User: What is the target, and where does the binder sit on it?

Advisor: It is a Sel1 repeat family protein from an unclassified Saccharibacter, possibly just one domain. The binder, a nanobody, sits on a patch of helices and adjoining loops. All structures and binding effects here come from assessing modelled interfaces, not from measurement.

User: Here are the sequences, each numbered sequentially, without antibody numbering.

Target: MENHFMKRSFLTLPLVIALTTSAAISQSLPPDDHQNVASLQSAADQGNSDAQLKLGIMYFNGQEVPQNEAKAAEWFQKSADQGDENAQKALKALFR

Starting nanobody: EVQLVESGGGLVQAGGSLRLSCVASGIDASFDKAAWYRQPPGNERDWVATIRGDRTLYADSVKGRFTVSRDNAKNTLYLQMNSLEPEDTATYYCWDTGNRIWGQGTLVTVSS

Computed backbone of the complex, before any changes:
């Protein structure tokens, strides 16, 4: 019998051995799109300026990745170089 | 154990205001580096605002309407939301970079 962790159900906690996902315990954490980082990274690498801005925010706040202000600044700069005004504001507001 | 608990969400008509609170317990969270995010129904979590020291940054969609602040004596991060629009409907989460933890979320529903 396979036991599966299911992100969408929660609350009552029998002991569940989940080899891939765990449902109820994960509800104590905000929804977490584990693949969101990979998709964002791919789009940012392909030059999407909005993705580059979002990736910069992610590194600055340490969301889903270890906090890294140097990487955040690099991604903000790439987005800003494409004319993204929010990335320009981020560089000025967060890195002076 | 460190926990963040958001509160202040609810149902509000467009044009209204709400103030969200995020209270840290278990350890002092200075909120020196912290953020607010939101997750609209059926959508991915979007960044809303960041605070670092005395500096703030806002997503373009909320700039001029939302203000992030904190009260270190109360271990509380705030989000003041003015001129609310139906597009602001979401579950709002606080994030504390120092402890790398999320809050549980508070639902904001803005009706037209």
């Amino acid at each position: 019998m396979e036991n599966h962790f299911m992100k969408r159900s929660f609350l009552t906690l029998p002991l569940v051995i989940a080899l891939t996902t765990s449902a109820a315990i994960s509800q104590s954490l905000p929804p977490d799109d584990h693949q969101n980082v990979a998709s964002l990274q791919s789009a940012a690498d392909q030059g999407n300026s909005d993705a580059q801005l979002k990736l910069g925010i992610m590194y600055f706040n340490g969301q889903e990745v270890p906090q890294n202000e140097a990487k955040a600044a690099e991604w903000f700069q790439k987005s800003a170089d494409q004319g993204d005004e929010n990335a320009q504001k981020a560089l000025k507001a967060l890195f002076r | 154990e460190v926990q963040l608990v958001e509160s202040g969400g609810g149902l509000v008509q467009a044009g209204g205001s709400l103030r969200l609170s995020c209270v840290a317990s278990g350890i002092d969270a200075s909120f020196d580096k912290a953020a607010w995010y939101r997750q609209p129904p059926g959508n991915e979590r979007d960044w809303v605002a960041t605070i670092r020291g005395d500096r703030t940054l806002y997503a373009d969609s909320v700039k001029g309407r939302f203000t992030v602040s904190r009260d270190n004596a109360k271990n509380t991060l705030y989000l003041q939301m003015n001129s609310l629009e139906p597009e602001d409907t979401a579950t709002y989460y606080c994030w504390d970079t120092g402890n790398r933890i999320w809050g549980q979320g508070t639902l904001v529903t803005v009706s037209s």

The first trial mutates the binder's arginine 100 to threonine. Does it attach better?

Advisor: No, it is predicted to attach less well. Arg100, in CDR3, hydrogen-bonds to the backbone of the target's Gly62 and Val65. Threonine probably cannot reach that far, though the variant has no reliable pose to confirm this.

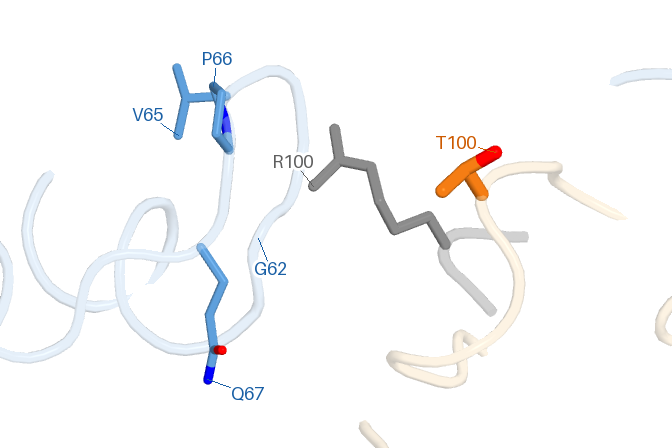
Arginine 100 to threonine on the earlier pose, near target Gly62 and Val65, with the old side chain gray, the new orange and target residues blue. Throughout, dashed lines are the polar contacts of just the one model drawn; a bond that most other predictions lack is treated as absent in the text.

User: Is changing lysine 33 to asparagine, together with arginine 55 to isoleucine, deleterious?

Advisor: No, the pair is predicted to be advantageous and enters the working design. In CDR1, position 33 gives up a salt bridge to the target's Glu69 and only grazes Phe60, Asn61 and Gln67. In CDR2, Arg55 lay against the target's Ala93 and positively charged Arg96, whereas isoleucine rests on Lys89 and Ala93. The pose shifts, and binder Asp46 gains a salt bridge to target Lys54. Relief of charge repulsion may help, but neither mutation can be credited alone.

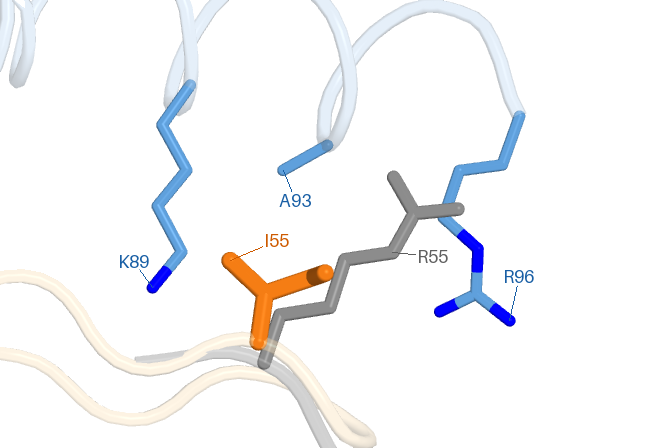
Arginine 55 to isoleucine, with the old binder laid onto the new pose, near target Lys89, Ala93 and Arg96.

User: Could arginine 52 to asparagine boost binding?

Advisor: No, it is predicted to reduce it. Arg52, in CDR2, lies against the target's Phe60 and forms a salt bridge with Glu69. Short, neutral asparagine probably replaces neither contact, although its pose is uncertain.

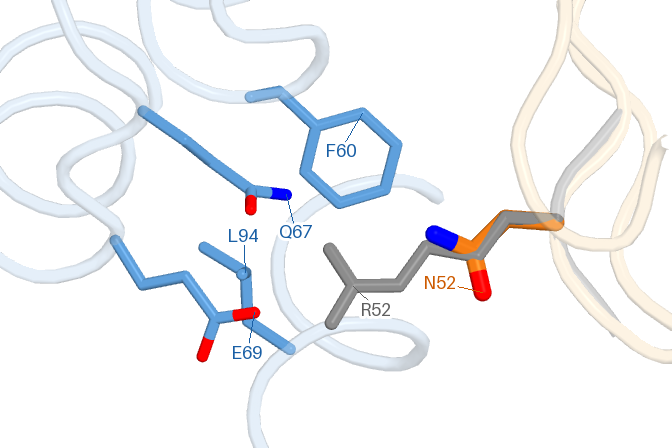
Arginine 52 to asparagine on the earlier pose, near target Phe60 and Glu69.

User: Does tryptophan 95 to asparagine favour binding or disfavour it?

Advisor: The prediction disfavours it. This CDR3 tryptophan covers the target's Asn61 and Gln63 and hydrogen-bonds to the Asn61 backbone. No dependable pose emerges for the variant, but losing the broad ring plausibly leaves that surface uncovered.

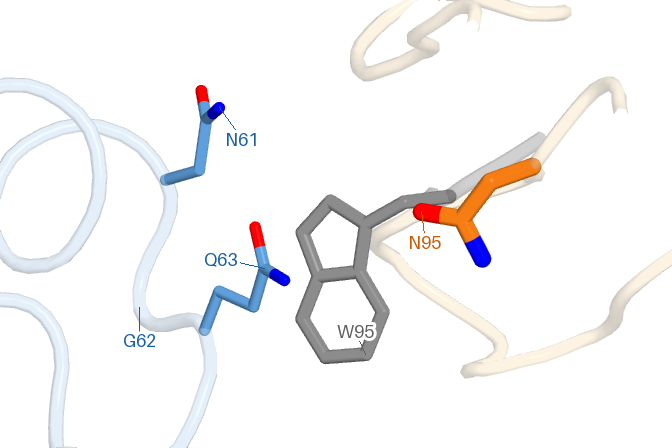
Tryptophan 95 to asparagine, near target Asn61, Gly62 and Gln63.

User: How does arginine 52 to methionine fare against the working design?

Advisor: It fares far better in the model and becomes the working design. The salt bridge to the target's Glu69 goes, but methionine keeps Phe60 and adds Ala90, Ala93 and Leu94. A long, flexible, nonpolar chain seems to suit this hydrophobic patch better than a charged one. The pose also shifts, bringing binder Trp47 against target Leu53.

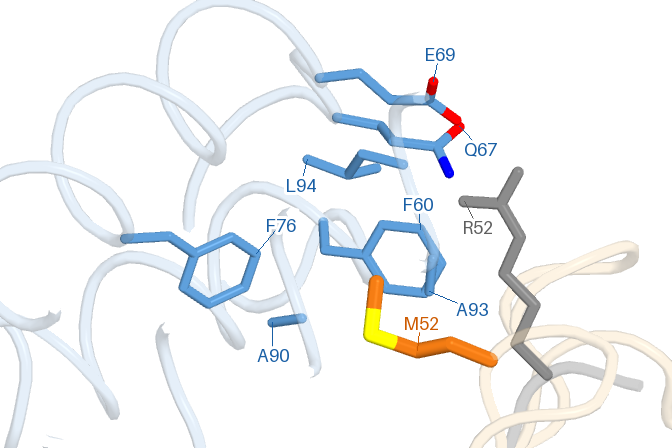
Arginine 52 to methionine, among target Phe60, Glu69, Ala90, Ala93 and Leu94.

User: After arginine 100 to asparagine, does the binder attach better?

Advisor: No, it is predicted to attach far less well. Arg100 now only brushes the target's Asn61 and Gln67, and asparagine makes no lasting contact. The pose moves, breaking the salt bridge from binder Asp46 to target Lys54 and the backbone hydrogen bond from binder Thr56 to target Lys89. Arginine may help orient the nanobody, since its own light contacts hardly explain the drop.

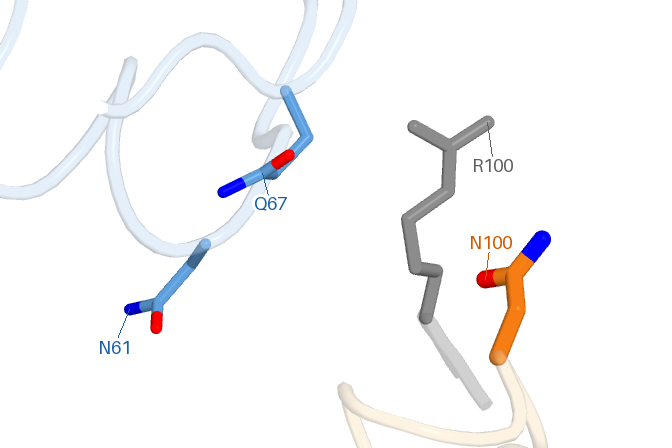
Arginine 100 to asparagine, near target Asn61 and Gln67.

User: Is methionine 52 to valine deleterious?

Advisor: Yes, it is predicted to be strongly deleterious. Valine touches the target's Phe60, Ala93 and Arg96 but loses Ala90 and Leu94, and the shifted pose separates binder Trp47 from target Leu53. Being hydrophobic is apparently not enough without methionine's reach.

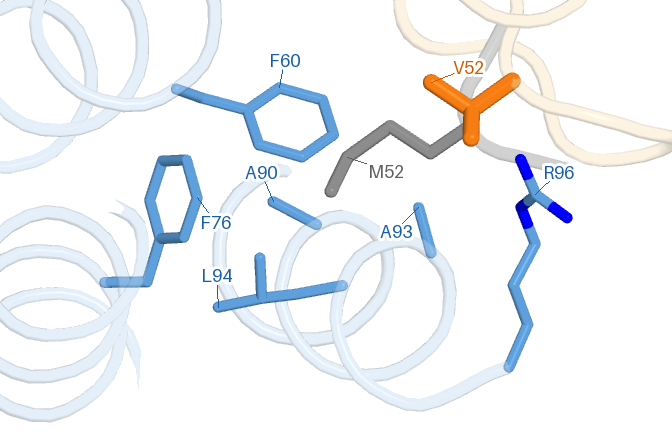
Methionine 52 to valine, near target Phe60, Ala90, Ala93, Leu94 and Arg96.

User: Could glycine 53 to leucine boost binding?

Advisor: No, predicted binding stays level, so glycine remains. This CDR2 residue barely meets the target's Arg96, while leucine lies against Phe60, Ala93 and Leu94. Binder Met52 meanwhile trades target Ala93 for Phe76. The two neighbours may simply be dividing up a patch that is already covered.

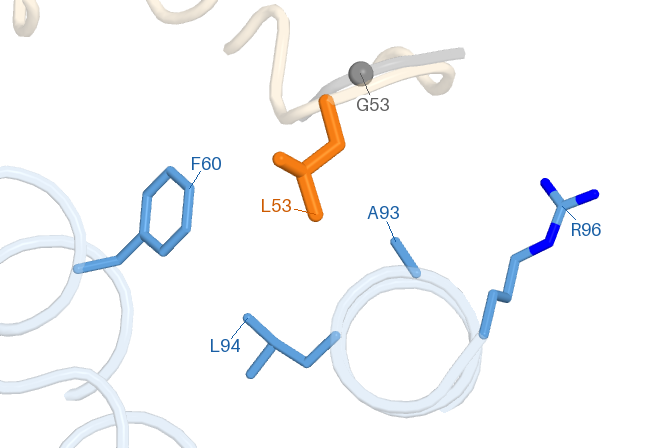
Glycine 53 to leucine, near target Phe60, Ala93, Leu94 and Arg96.

User: Does methionine 52 to leucine favour binding or disfavour it?

Advisor: The model disfavours it. Leucine keeps the target's Phe60 and Ala90 but lets go of Ala93 and Leu94. Its shorter, branched chain seems to span less of the patch.

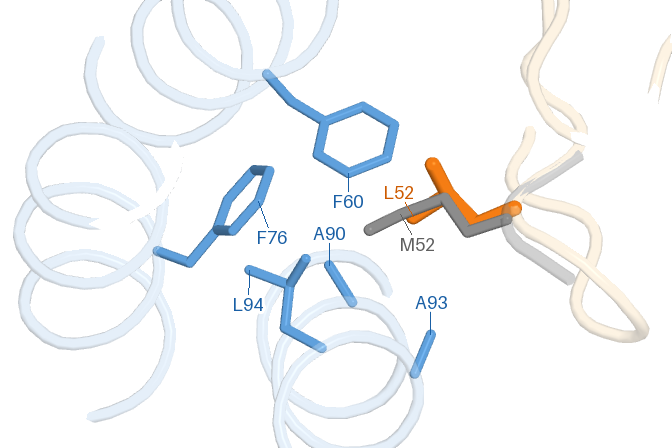
Methionine 52 to leucine, near target Phe60, Ala90, Ala93 and Leu94.

User: How does tyrosine 58 to phenylalanine fare?

Advisor: About equally in the prediction, and it is not kept. This CDR2 position hydrogen-bonds to the target's Asn86 through its backbone, which phenylalanine does too, so the hydroxyl appears dispensable.

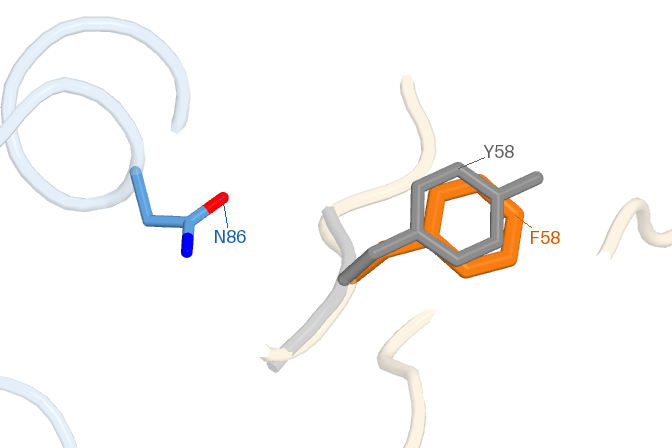
Tyrosine 58 to phenylalanine, beside target Asn86.

User: Does the binder attach better after phenylalanine 31 to leucine?

Advisor: No, it is expected to attach about as before, and phenylalanine stays. Neither side chain at this CDR1 position makes steady contact with the target, which probably explains the indifference.

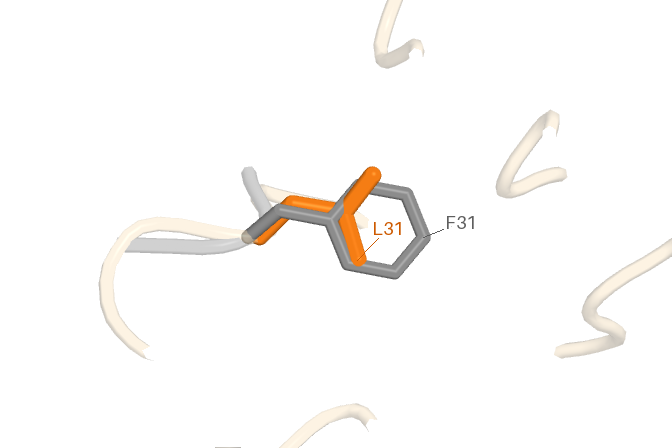
Phenylalanine 31 to leucine, with no target residue close enough to draw.

User: Is isoleucine 55 to glutamine, combined with leucine 57 to isoleucine, deleterious?

Advisor: Yes, the predicted loss is large. Position 55 keeps the target's Ala93 but loses Lys89. Position 57, also in CDR2, keeps the target's Asn86 and Lys89 but exchanges Ala90 for the target's own Ile57. The loop may fit the helix less snugly, but this trial cannot say which mutation is responsible.

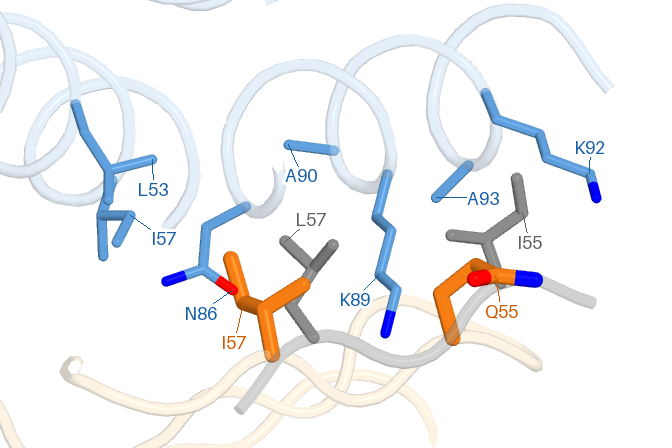
Isoleucine 55 to glutamine and leucine 57 to isoleucine, near target Ile57, Asn86, Lys89, Ala90 and Ala93.

User: Could leucine 57 to valine boost binding?

Advisor: No, it is predicted to reduce it sharply. Valine touches the same target residues, Asn86, Lys89 and Ala90, so the contacts alone do not explain this. The pose does shift. Like isoleucine, valine branches right next to the backbone, a shape that may fit poorly here.

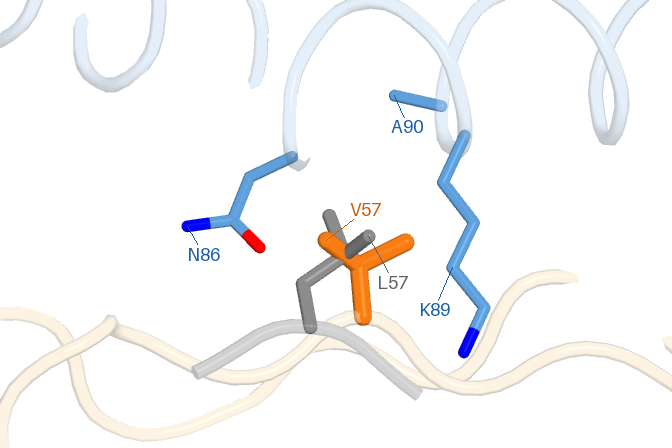
Leucine 57 to valine, near target Asn86, Lys89 and Ala90.

User: Does aspartate 54 to asparagine favour binding or disfavour it?

Advisor: Neither, the prediction suggests, so aspartate stays. Asp54, in CDR2, forms a salt bridge with the target's Arg96, which neutral asparagine only skims. The bridge seems to contribute little, perhaps because water competes for both charges.

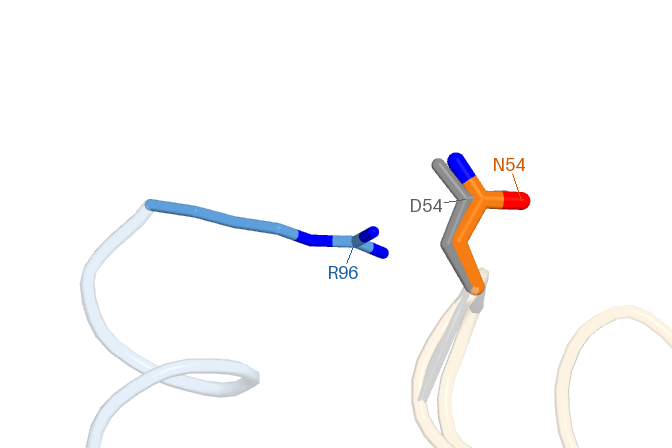
Aspartate 54 to asparagine, with the old binder laid onto the new pose, beside target Arg96.

User: How does methionine 52 to leucine fare when paired with glycine 53 to leucine?

Advisor: About equally in the model, and the pair is not adopted. The binder's Leu52 touches target Phe60 and Phe76, while its Leu53 covers Phe60, Ala93 and Leu94. Leucine at 52 alone loses those last two contacts and does worse, so its neighbour appears to compensate. Covering the patch may matter more than which residue covers it.

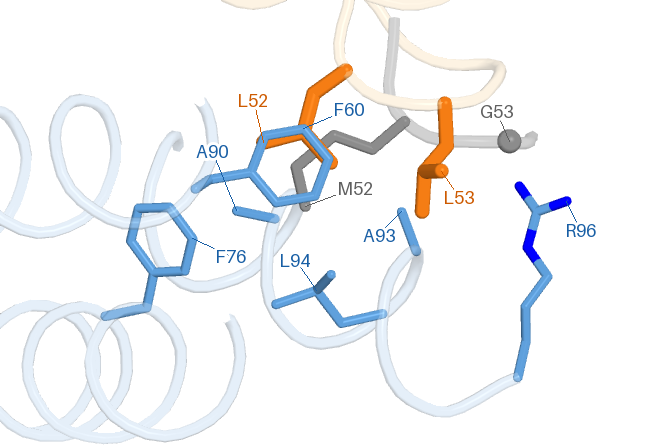
Methionine 52 and glycine 53 both to leucine, near target Phe60, Phe76, Ala93 and Leu94.

User: After aspartate 54 to glutamate, does the binder attach better?

Advisor: No, predicted attachment is about as before, and aspartate again stays. Glutamate keeps the charge but holds no steady contact with the target. This is further evidence that the bridge to target Arg96 is optional.

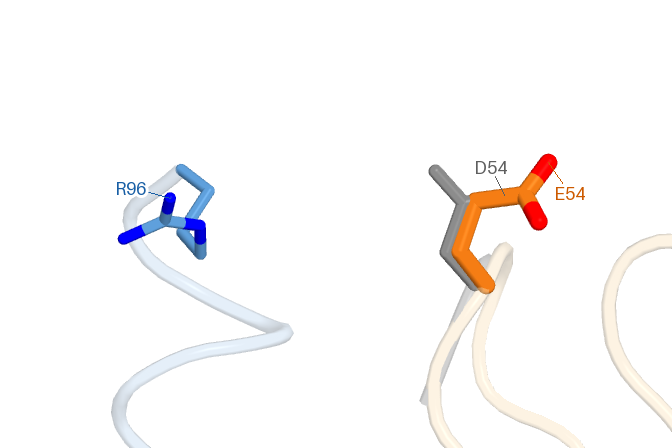
Aspartate 54 to glutamate, beside target Arg96.

User: Is threonine 97 to serine deleterious?

Advisor: Yes, according to the prediction. Both residues hydrogen-bond from CDR3 to the target's Asn61, but only threonine also nestles against it. Its methyl group probably supplies that fit, and a new hydrogen bond from binder Arg100 to the target's Gly62 backbone does not make up the loss.

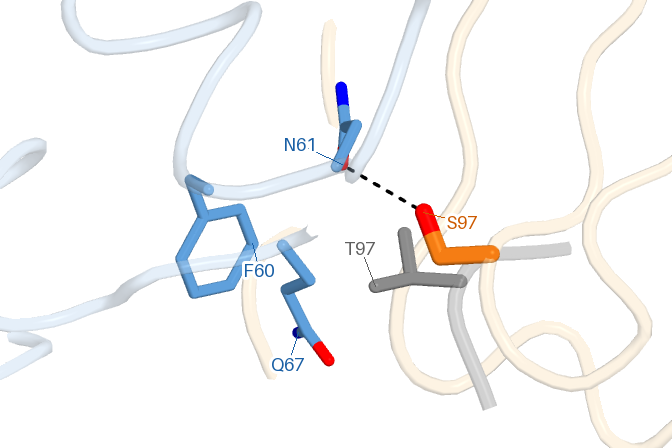
Threonine 97 to serine, near target Phe60, Asn61 and Gln67.

User: Could isoleucine 55 to glutamine, on its own, boost binding?

Advisor: Yes, it is predicted to boost it, and it joins the working design. Glutamine keeps the target's Lys89 and Ala93 and extends to Lys92. A long, polar, uncharged chain plausibly suits this lysine-lined edge. The earlier loss from the double mutation therefore points to isoleucine at binder position 57, alone or in combination with glutamine.

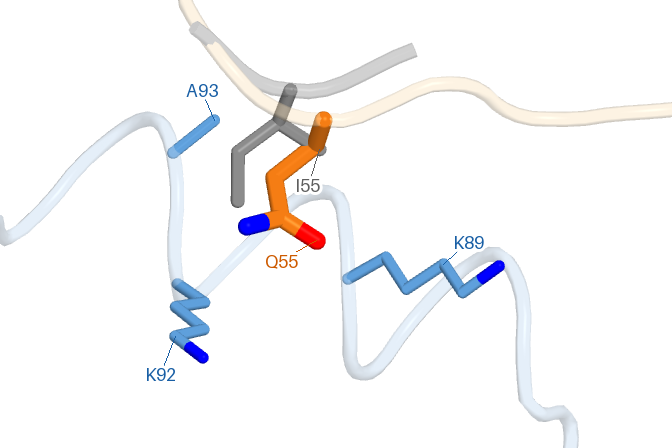
Isoleucine 55 to glutamine, near target Lys89, Lys92 and Ala93.

User: Which design comes out best overall?

Advisor: The one carrying lysine 33 to asparagine, arginine 52 to methionine and arginine 55 to glutamine. It is predicted to bind far better than the starting nanobody, with a confidently modelled interface.

Final nanobody: EVQLVESGGGLVQAGGSLRLSCVASGIDASFDNAAWYRQPPGNERDWVATIMGDQTLYADSVKGRFTVSRDNAKNTLYLQMNSLEPEDTATYYCWDTGNRIWGQGTLVTVSS

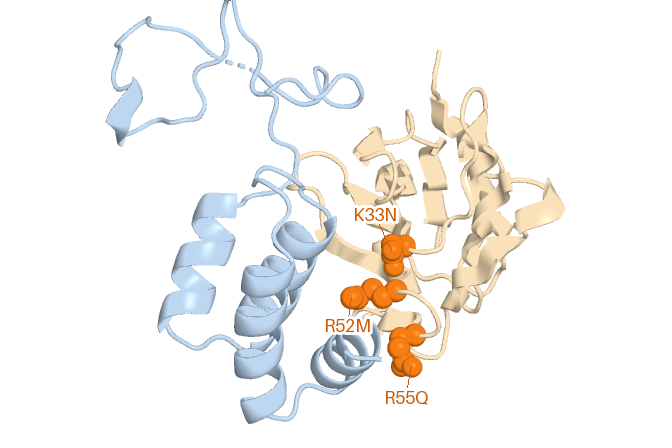
The final complex, with the target pale blue, the binder pale orange and the side chains that differ from the start as orange spheres.

User: What does this target want from a binder?

Advisor: The predictions favour nonpolar cover for the target's Phe60, Ala90, Ala93 and Leu94. Methionine at binder position 52 provides it, and leucines at both 52 and 53 do about as well. Along the same helix as those alanines, they favour leucine at binder position 57, against Asn86 and Lys89, and glutamine at 55, against Lys89 and Lys92.

Around the target's Asn61, Gln63 and Gln67, they favour keeping the binder's broad Trp95, its Thr97 with both hydroxyl and methyl, and its long Arg100. The binder's framework adds Trp47 against target Leu53 and Ile57, and Asp46 paired with target Lys54, though neither is tested by mutation.

The predictions argue against shrinking those CDR3 residues, against asparagine, valine or a lone leucine at 52, and against valine or probably isoleucine at 57. Positive charge at 55, near target Arg96, also looks unhelpful, although that change is never isolated. Binder positions 31, 53, 54 and 58 tolerate the substitutions tried, and the salt bridges to target Glu69 and Arg96 appear to matter less than well-shaped packing.